Editing an antibody Fv against a putative transcriptional regulator

The target is a putative transcriptional regulator: MNVGKSIKVALAQKGMSQVELSKRMGFTHTWVSALANKKKASTATIEALATQFDMKVSEFIGLGED

The starting Fv, numbered sequentially along each chain: VH: QVQLVQSGAEVKKPGASVKVSCKAFGYTDTWFSIHWVRQAPGQGLEWVGWIQPLSGTTKYAQKFQGRVTMTRDTSISTAYMELSRLRSDDTAVYYCAREDTSGDNNLEVVWGQGTMVTVSS VL: DIQMTQSPSSVSASVGDRVTIACRASQDIDPLLNWYQQRPGKAPQLLIYAADDLSSGVPSRFSGSGSGTDFTLTINSLQPEDFATYYCQQFFLGYLTFGGGTKLEIK

Folding the sequences together gives this model.
């Protein structure tokens, strides 16, 4: 599991910037940037991200797997 | 380089309101967040809230809900924090801070010089 | 509401010492925690971003670690300029909380 990679791949697939993700989620850009550089996150965070990208949790996690 | 310059010190009576300004100089975008943080004399740091200038989205610490309003005027690169129904325990230095993620792995935070707000009878 | 408990509240140490400061969150906050240094009369300055990433220009004697609920800031080979108060600050889900601070006095 690599949540940071999942975020980067999802952003690329959606043609979306970190700034745009932060706007959609109502969080700071710092929140997005911090997670994009980490491998782990809480289940609550993973669920929120998957929901925002309109993905199942399994699909989202799978983006960060080699 | 980005610099944040805040409005001058204020002396207020209990029950009044105060509005502190924070003007950004240098290269500025509206997509970064502006935070407001206060520090009472001899005390620690306390987060008041943030505003994202691009969207106008705000979040406030629960303690300040209903008493604080954060706004911005992007045409003059200025953020504002207004605190109402002041009490003596609102006496503090109020800082604005801007988060900036530049480069590929670093957060940078630029702080204003602080604004002393004194609430006394 | 996420509580941040910082310990110790103060510490005295000598130049060259290794100092460790702890910060505990009341719930899992991912690695979403910053460390700030505040010298007397000055605005705070960011030291550590997202638990373990050094801010630009911060000496390598500073390091951070932790994820979830338990976080530490370590200063190796303490220098005279490290006299300051240190704060942890969480930013989980867009709400921020500072720890109570740790005052570092150098003997």
């Amino acid at each position: 599991m690599n949540v940071g990679k999942s975020i980067k791949v999802a952003l690329a697939q959606k043609g979306m910037s970190q700034v745009e993700l932060s706007k959609r989620m109502g969080f700071t850009h710092t929140w997005v940037s911090a997670l994009a550089n980490k491998k782990k996150a809480s289940t609550a965070t993973i669920e929120a991200l998957a929901t925002q990208f309109d993905m199942k949790v399994s699909e989202f996690i799978g983006l960060g797997e080699d | 380089q980005v610099q944040l310059v805040q409005s001058g010190a204020e002396v207020k009576k209990p029950g009044a309101s105060v509005k502190v300004s924070c003007k950004a100089f240098g290269y500025t975008d509206t997509w970064f967040s502006i935070h407001w943080v206060r520090q009472a004399p001899g005390q620690g740091l306390e987060w008041v809230g943030w505003i994202q200038p691009l969207s106008g989205t705000t979040k406030y610490a629960q303690k300040f809900q209903g008493r604080v309003t954060m706004t911005r005027d992007t045409s003059i690169s200025t953020a504002y924090m207004e605190l109402s129904r002041l009490r003596s325990d609102d006496t503090a230095v109020y800082y604005c801070a801007r988060e900036d993620t530049s480069g590929d792995n670093n957060l940078e935070v630029v702080w204003g010089q602080g604004t002393m707000v004194t609430v006394s009878s | 509401d996420i509580q941040m408990t910082q310990s110790p509240s103060s510490v005295s140490a000598s130049v060259g010492d290794r100092v460790t400061i702890a910060c505990r969150a009341s719930q899992d906050i991912d690695p979403l925690l910053n460390w700030y240094q505040q010298r007397p009369g000055k605005a705070p300055q960011l030291l550590i971003y997202a638990a373990d990433d050094l801010s630009s220009g911060v000496p390598s004697r500073f390091s951070g670690s932790g994820s979830g609920t338990d976080f530490t800031l370590t200063i190796n080979s303490l220098q005279p300029e490290d006299f300051a108060t240190y704060y942890c600050q969480q930013f989980f889900l867009g709400y921020l909380t500072f720890g109570g601070g740790t005052k570092l006095e150098i003997k």

Every structure and change in binding described here is a computed prediction, and nothing has been measured.

1. What does VL Pro31Met/Leu32Ile do, given that the proline rests against target Lys38 and the leucine against target Trp31 and Leu35? Prediction: The pair underperforms in silico, so the starting design remains the incumbent. The variant cannot be placed reliably on the target. Losing proline's rigidity or moving leucine's branch point may disturb CDR-L1.

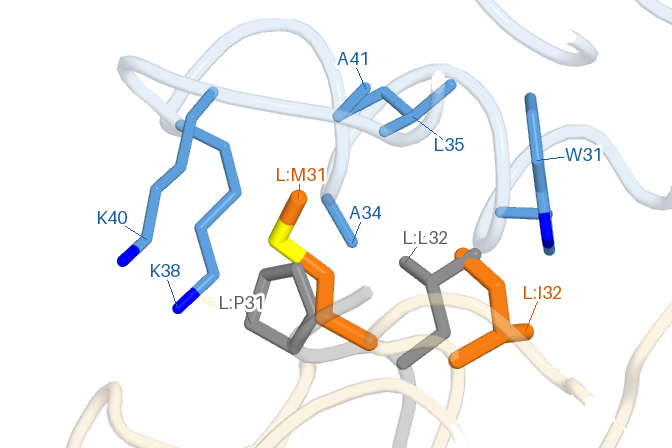
VL Pro31Met/Leu32Ile near target Trp31, Leu35 and Lys38, with old side chains gray, new ones orange and target residues blue. Dashes in these pictures mark polar contacts in a single prediction; the text counts only contacts that most of the models share.

2. VH Thr101, in CDR-H3, lies against target His29 and hydrogen-bonds to it. How does Thr101Leu compare? Prediction: Binding is essentially unchanged in the calculation, and threonine stays. Leucine loses the hydrogen bond but still touches the histidine, so its larger nonpolar surface may make up the difference.

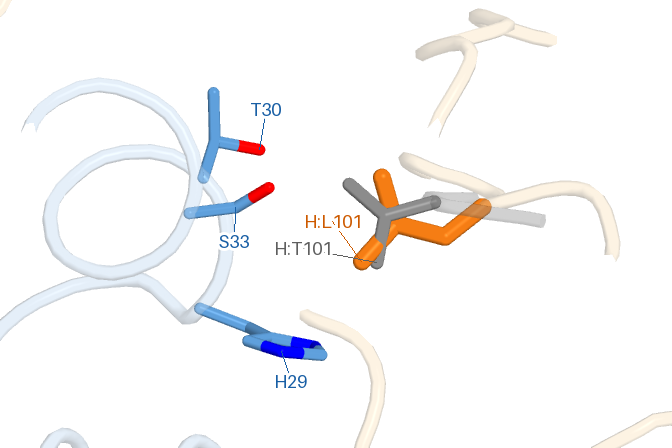
VH Thr101Leu beside target His29, Thr30 and Ser33.

3. VH Ser55, in CDR-H2, has no lasting contact with the target. Does Ser55Asp matter? Prediction: The variant is predicted to bind more tightly and becomes the incumbent. The aspartate only grazes target Lys23, but opposite charges attract at a distance, which may explain a gain without a salt bridge.

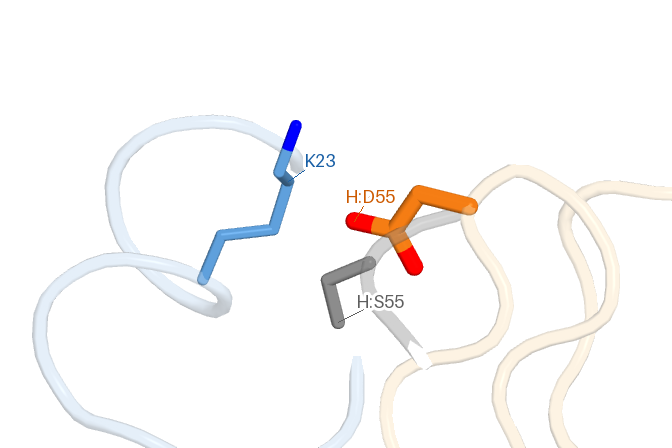
VH Ser55Asp beside target Lys23.

4. VH Asn105 brushes target Ser33 and Asn37, while VL Leu32 sits on target Trp31 and Leu35. What comes of VH Asn105Gly/VL Leu32Phe? Prediction: Computed binding stays about level, and neither edit is kept. Phenylalanine retains leucine's partners and adds target Phe27 and Thr45, while glycine makes no stable contact. The effects may cancel, or both may be small.

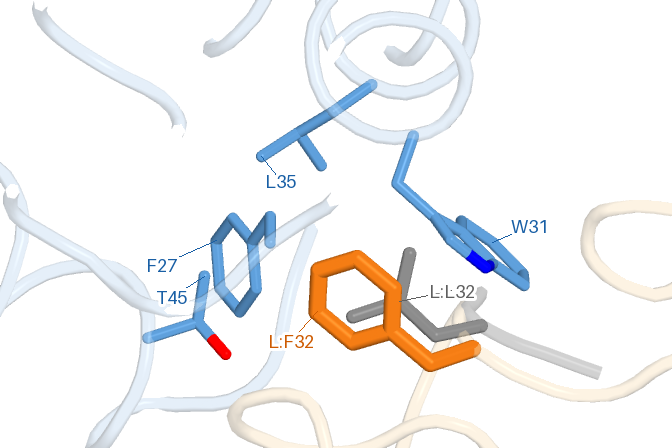
VL Leu32Phe among target Phe27, Trp31, Leu35 and Thr45.

5. In the incumbent, VL Pro31 nestles against target Leu35, Lys38 and Ala41, and VL Leu93 against target Phe27. How does VL Pro31Asp/Leu93Met fare? Prediction: It is strongly disfavored by the calculation and is dropped. No dependable bound structure emerges. Aspartate may suit proline's partly nonpolar site poorly, although this round cannot separate the two edits.

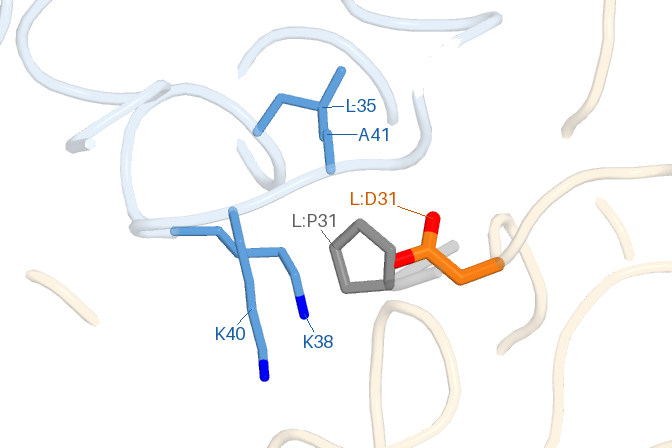
VL Pro31Asp near target Leu35, Lys38, Lys40 and Ala41.

6. VH Leu54 touches target Lys23 in the starting design, but in the incumbent neither it nor VH Asp104 has a steady partner. What does VH Leu54Ser/Asp104Ser bring? Prediction: It outperforms the incumbent in silico, and both edits carry forward. VH Ser54 skims target Lys23, and VH Ser104 makes no consistent contact, so the contacts leave the gain unexplained.

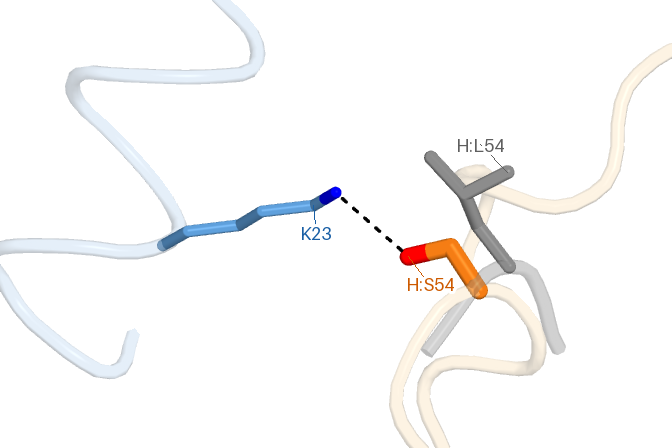
VH Leu54Ser beside target Lys23.

7. VL Phe92, in CDR-L3, lightly touches target Trp31, Ser42, Ala44 and Thr45. What happens when Phe92Tyr adds a hydroxyl? Prediction: Binding is expected to weaken, so phenylalanine stays. Tyrosine hydrogen-bonds to target Thr45, but among other shifts, VL Asp28 leaves target Ser42 and VL Pro31 leaves target Leu35. The new bond may not repay the cost of rearranging its neighbors and stripping water from the hydroxyl.

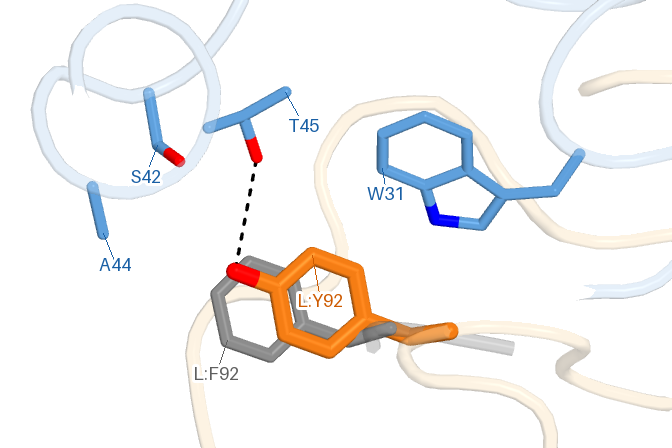
VL Phe92Tyr among target Trp31, Ser42, Ala44 and Thr45.

8. VH Asn106 just reaches target Asn37, and VL Asp30 shares a backbone-to-backbone hydrogen bond with target Ser42. What about VH Asn106His/VL Asp30His? Prediction: The pair underperforms badly in silico and is set aside. With no trustworthy placement to inspect, one guess is that a bulky ring is a poor substitute for a small acid near target Lys40.

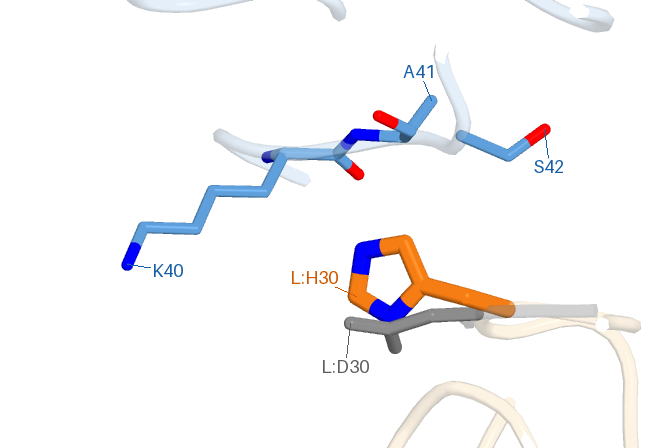
VL Asp30His near target Lys40, Ala41 and Ser42.

9. VH Trp31 leans on target Val19, and VH Gln52 grazes target Lys23. How do the charges introduced by VH Trp31Asp/Gln52Lys play out? Prediction: The calculation disfavors them, and the incumbent stands. Aspartate keeps the valine contact and forms a salt bridge with target Lys23, while the new lysine hydrogen-bonds to target Ser22 and the backbone of target Phe27. However, VH Ser33 loses target Thr28. Polar bonds compete with water and may be worth less here than the original packing.

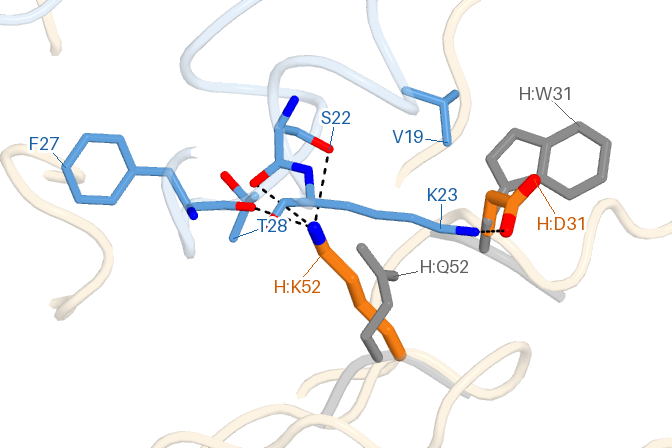
VH Trp31Asp/Gln52Lys with target Val19, Ser22, Lys23 and Phe27.

10. VL Asp28 rests on target Ser42, and the backbone of VL Ala50 hydrogen-bonds to target Lys38. What is the effect of VL Asp28Lys/Ala50Pro? Prediction: The variant is predicted to bind far more weakly and is discarded. Its position on the target is uncertain. Proline could distort the CDR-L2 backbone, and the added positive charge could be unwelcome near the target's lysines.

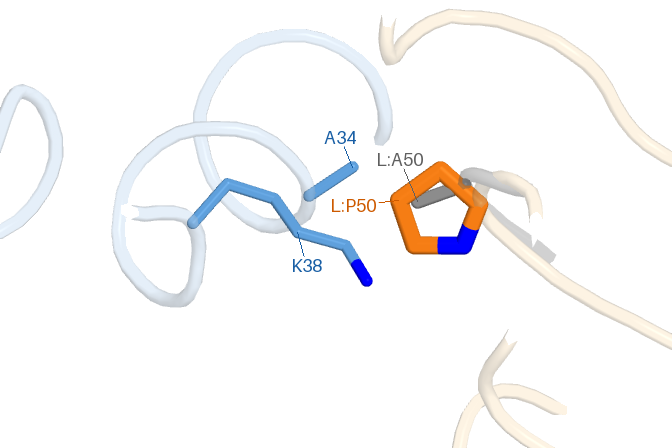
VL Ala50Pro beside target Ala34 and Lys38.

11. VH Ser33 sits against target Thr28, and VL Leu93 against target Phe27. Where does VH Ser33Ala/VL Leu93Met lead? Prediction: The calculation favors the pair, making it the new incumbent. Alanine keeps the threonine contact, while methionine holds the phenylalanine and extends to target Ala44, Thr45 and Ala48. Its flexible reach onto that helix plausibly helps, though alanine may contribute too. The same methionine appears in round 5, which points to VL Pro31Asp as the likelier problem there.

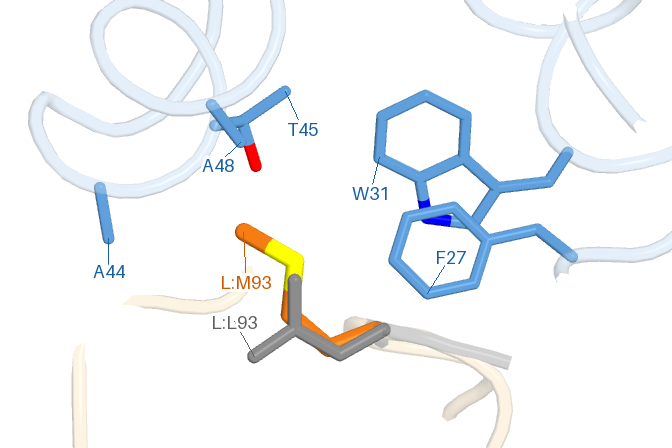
VL Leu93Met among target Phe27, Ala44, Thr45 and Ala48.

12. VL Met93 now spans target Phe27, Ala44, Thr45 and Ala48, and VL Gly94 brushes target Phe27 and Trp31. What does VL Met93Gln/Gly94Val change? Prediction: Computed binding is reduced, and both edits are dropped. Valine settles against target Phe27, but glutamine only skims that ring and loses the helix. VH Trp50 and VH Lys59 also give up contacts with target Gly26. Glutamine may be too polar for this patch, and valine may crowd the loop.

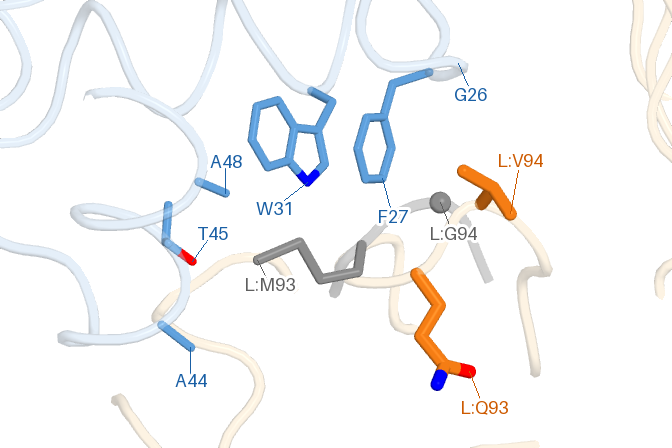
VL Met93Gln/Gly94Val near target Gly26, Phe27, Trp31 and Thr45.

13. VH Trp31 and VH Ala33 contact target Val19 and Thr28, respectively. How does VH Trp31Tyr/Ala33Gln perform? Prediction: It underperforms by a wide margin in silico and is not kept. Both contacts survive, and glutamine adds a hydrogen bond to the backbone of target Phe27, yet VH Trp50 loses its packing against that residue. The longer side chain may be wedging into a space better suited to a small one.

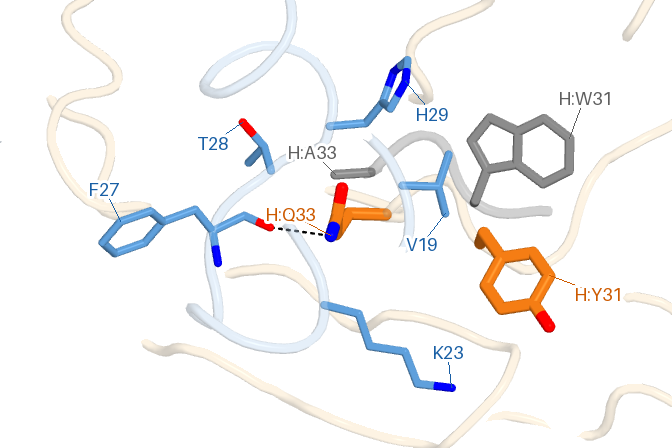
VH Trp31Tyr/Ala33Gln with target Val19, Phe27 and Thr28.

14. VH Thr101 hydrogen-bonds to target His29 and touches target Thr30, while VL Pro31 covers target Leu35, Lys38 and Ala41. What follows from VH Thr101Gln/VL Pro31Glu? Prediction: Modelled binding is sharply reduced, leaving the incumbent in place. Glutamine loses the hydrogen bond, and glutamate forms a salt bridge with target Lys38 but abandons proline's other partners. Since round 2 tolerates losing that hydrogen bond, replacing proline is the stronger suspect.

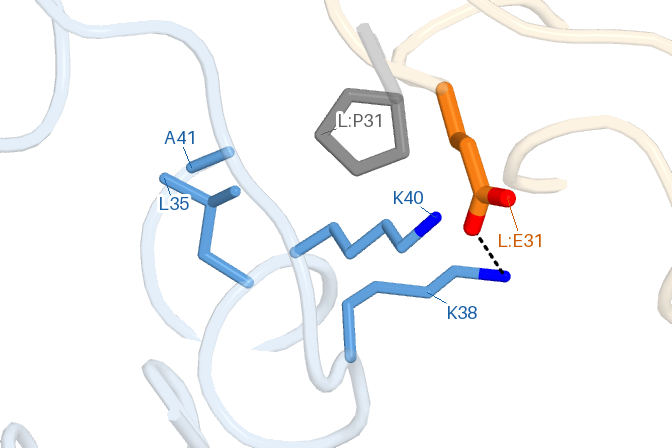
VL Pro31Glu near target Leu35, Lys38, Lys40 and Ala41.

15. VH Asn106 has no persistent partner on the target at this stage. Does Asn106Thr make a difference? Prediction: The two designs come out about even in silico, so asparagine remains. Threonine finds no steady contact either, suggesting that neither side chain contributes much directly.

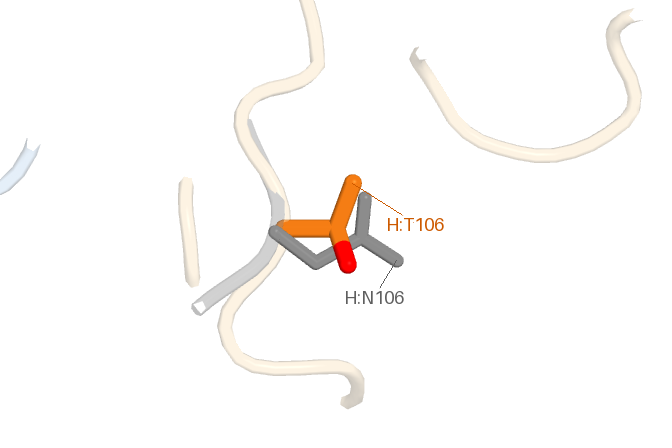
VH Asn106Thr, with no target residue close enough to draw.

16. VH Glu99 presses against target Thr30 and hydrogen-bonds to it, whereas VH Ser104 has no regular contact. What results from VH Glu99Arg/Ser104Leu? Prediction: The calculation heavily disfavors the pair, which is rejected. The complex cannot be modelled with confidence. Replacing a hydrogen-bond acceptor with a longer, positively charged donor probably disrupts the fit around target Thr30, though leucine may share the blame.

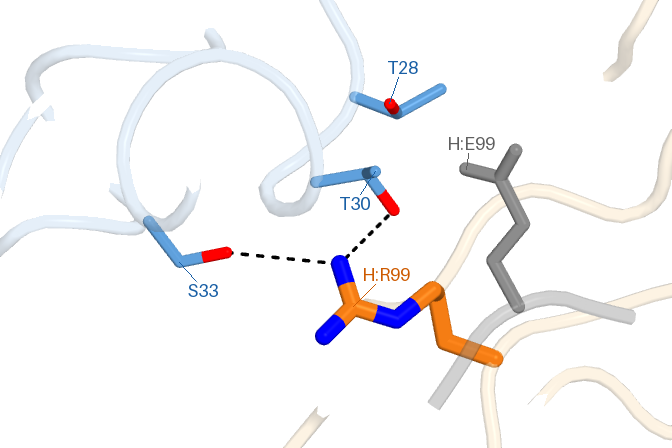
VH Glu99Arg beside target Thr28, Thr30 and Ser33.

17. VL Leu32 meets target Trp31 and Leu35, and VL Met93 links target Phe27 with Ala44, Thr45 and Ala48. What if they trade side chains, as VL Leu32Met/Met93Leu? Prediction: The swap is predicted to bind more weakly and is not adopted. VL Met32 keeps both partners, but VL Leu93 reaches only target Phe27. This supports, without isolating, the value of methionine's contact with the helix.

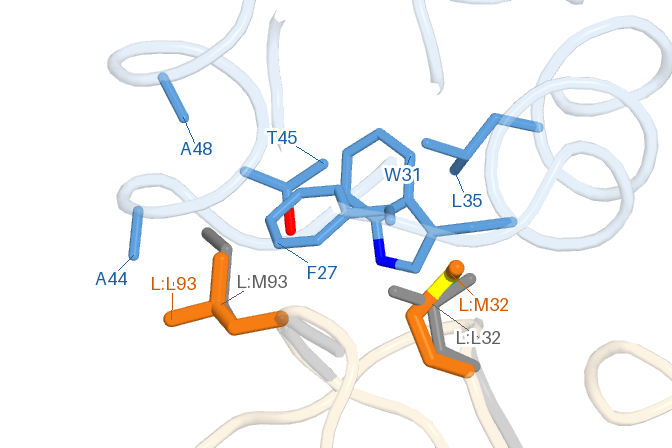
VL Leu32Met/Met93Leu among target Phe27, Trp31, Leu35 and Thr45.

18. VH Asn105 brushes target Asn37, and VL Asp30 has a salt bridge to target Lys40 and a backbone-to-backbone bond with target Ser42. How does VH Asn105His/VL Asp30Glu turn out? Prediction: Computed binding is greatly reduced, and the incumbent holds. Histidine lies against target Asn37. Glutamate trades aspartate's bonds for other hydrogen bonds to target Ser42 and Thr45, while VH Ala33, VL Asp28 and VL Pro31 each lose a contact. The larger residues may shift the fit, but the starting aspartate makes the same contacts as this glutamate, so the size of the drop is not well explained.

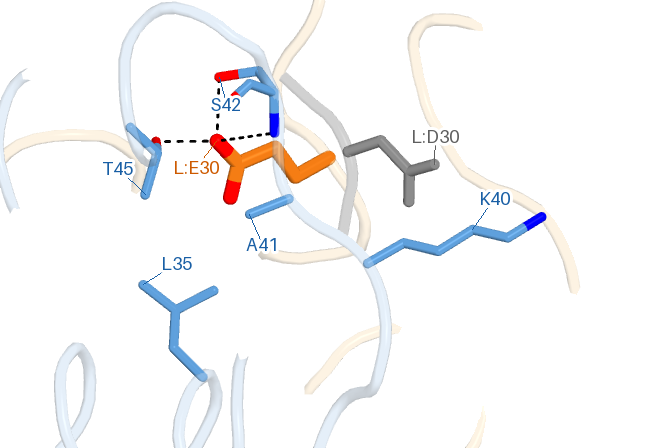
VL Asp30Glu near target Lys40, Ala41, Ser42 and Thr45.

The best design overall is the incumbent from round 11, carrying VH Ser33Ala/Leu54Ser/Ser55Asp/Asp104Ser and VL Leu93Met. Its interface is modelled with confidence, and it is predicted to bind far more tightly than the starting Fv.

Its sequence: VH: QVQLVQSGAEVKKPGASVKVSCKAFGYTDTWFAIHWVRQAPGQGLEWVGWIQPSDGTTKYAQKFQGRVTMTRDTSISTAYMELSRLRSDDTAVYYCAREDTSGSNNLEVVWGQGTMVTVSS VL: DIQMTQSPSSVSASVGDRVTIACRASQDIDPLLNWYQQRPGKAPQLLIYAADDLSSGVPSRFSGSGSGTDFTLTINSLQPEDFATYYCQQFFMGYLTFGGGTKLEIK

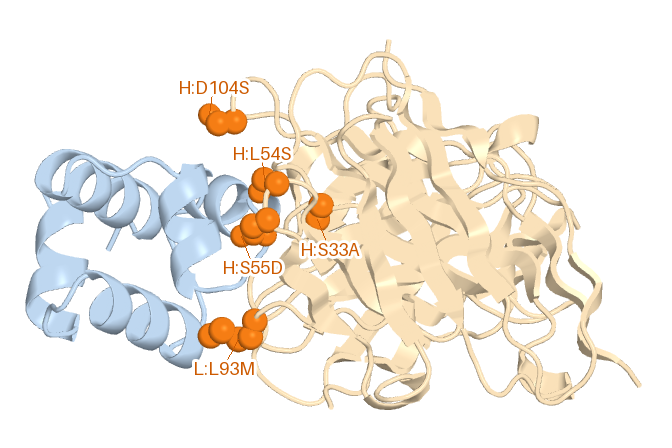
The final complex, with the target pale blue, the binder pale orange and side chains that differ from the start as orange spheres.

Against this target, the predictions favor nonpolar cover from VL: Pro31 on target Leu35, Lys38 and Ala41, VL Leu32 and Phe91 on target Trp31, and VL Met93 stretching from target Phe27 to the helix bearing Ala44, Thr45 and Ala48. They also favor acids near the target's lysines. VL Asp52 and Asp53 pair with target Lys38, VL Asp30 pairs with target Lys40, and VH Asp55, the only gain traced to a single edit, sits near target Lys23.

In the favored design, VH Trp31 covers target Val19, while VH Trp50, Lys59 and a small Ala33 hold the target loop from Gly26 to Thr28. VH Glu99 hydrogen-bonds to target Thr30, and either threonine or leucine serves at VH position 101 beside target His29. Some of these residues are never varied, so their importance rests on modelled contacts alone.

The predictions argue against tyrosine at VL position 92. With the caution that paired edits require, they also discourage replacing VL Asp30, VL Pro31, VL Met93 or VH Trp31, putting proline at VL position 50 or glutamine at VH position 33, and reversing the charge of VH Glu99. Above all, they disfavor gaining a hydrogen bond or salt bridge at the expense of packing that is already in place.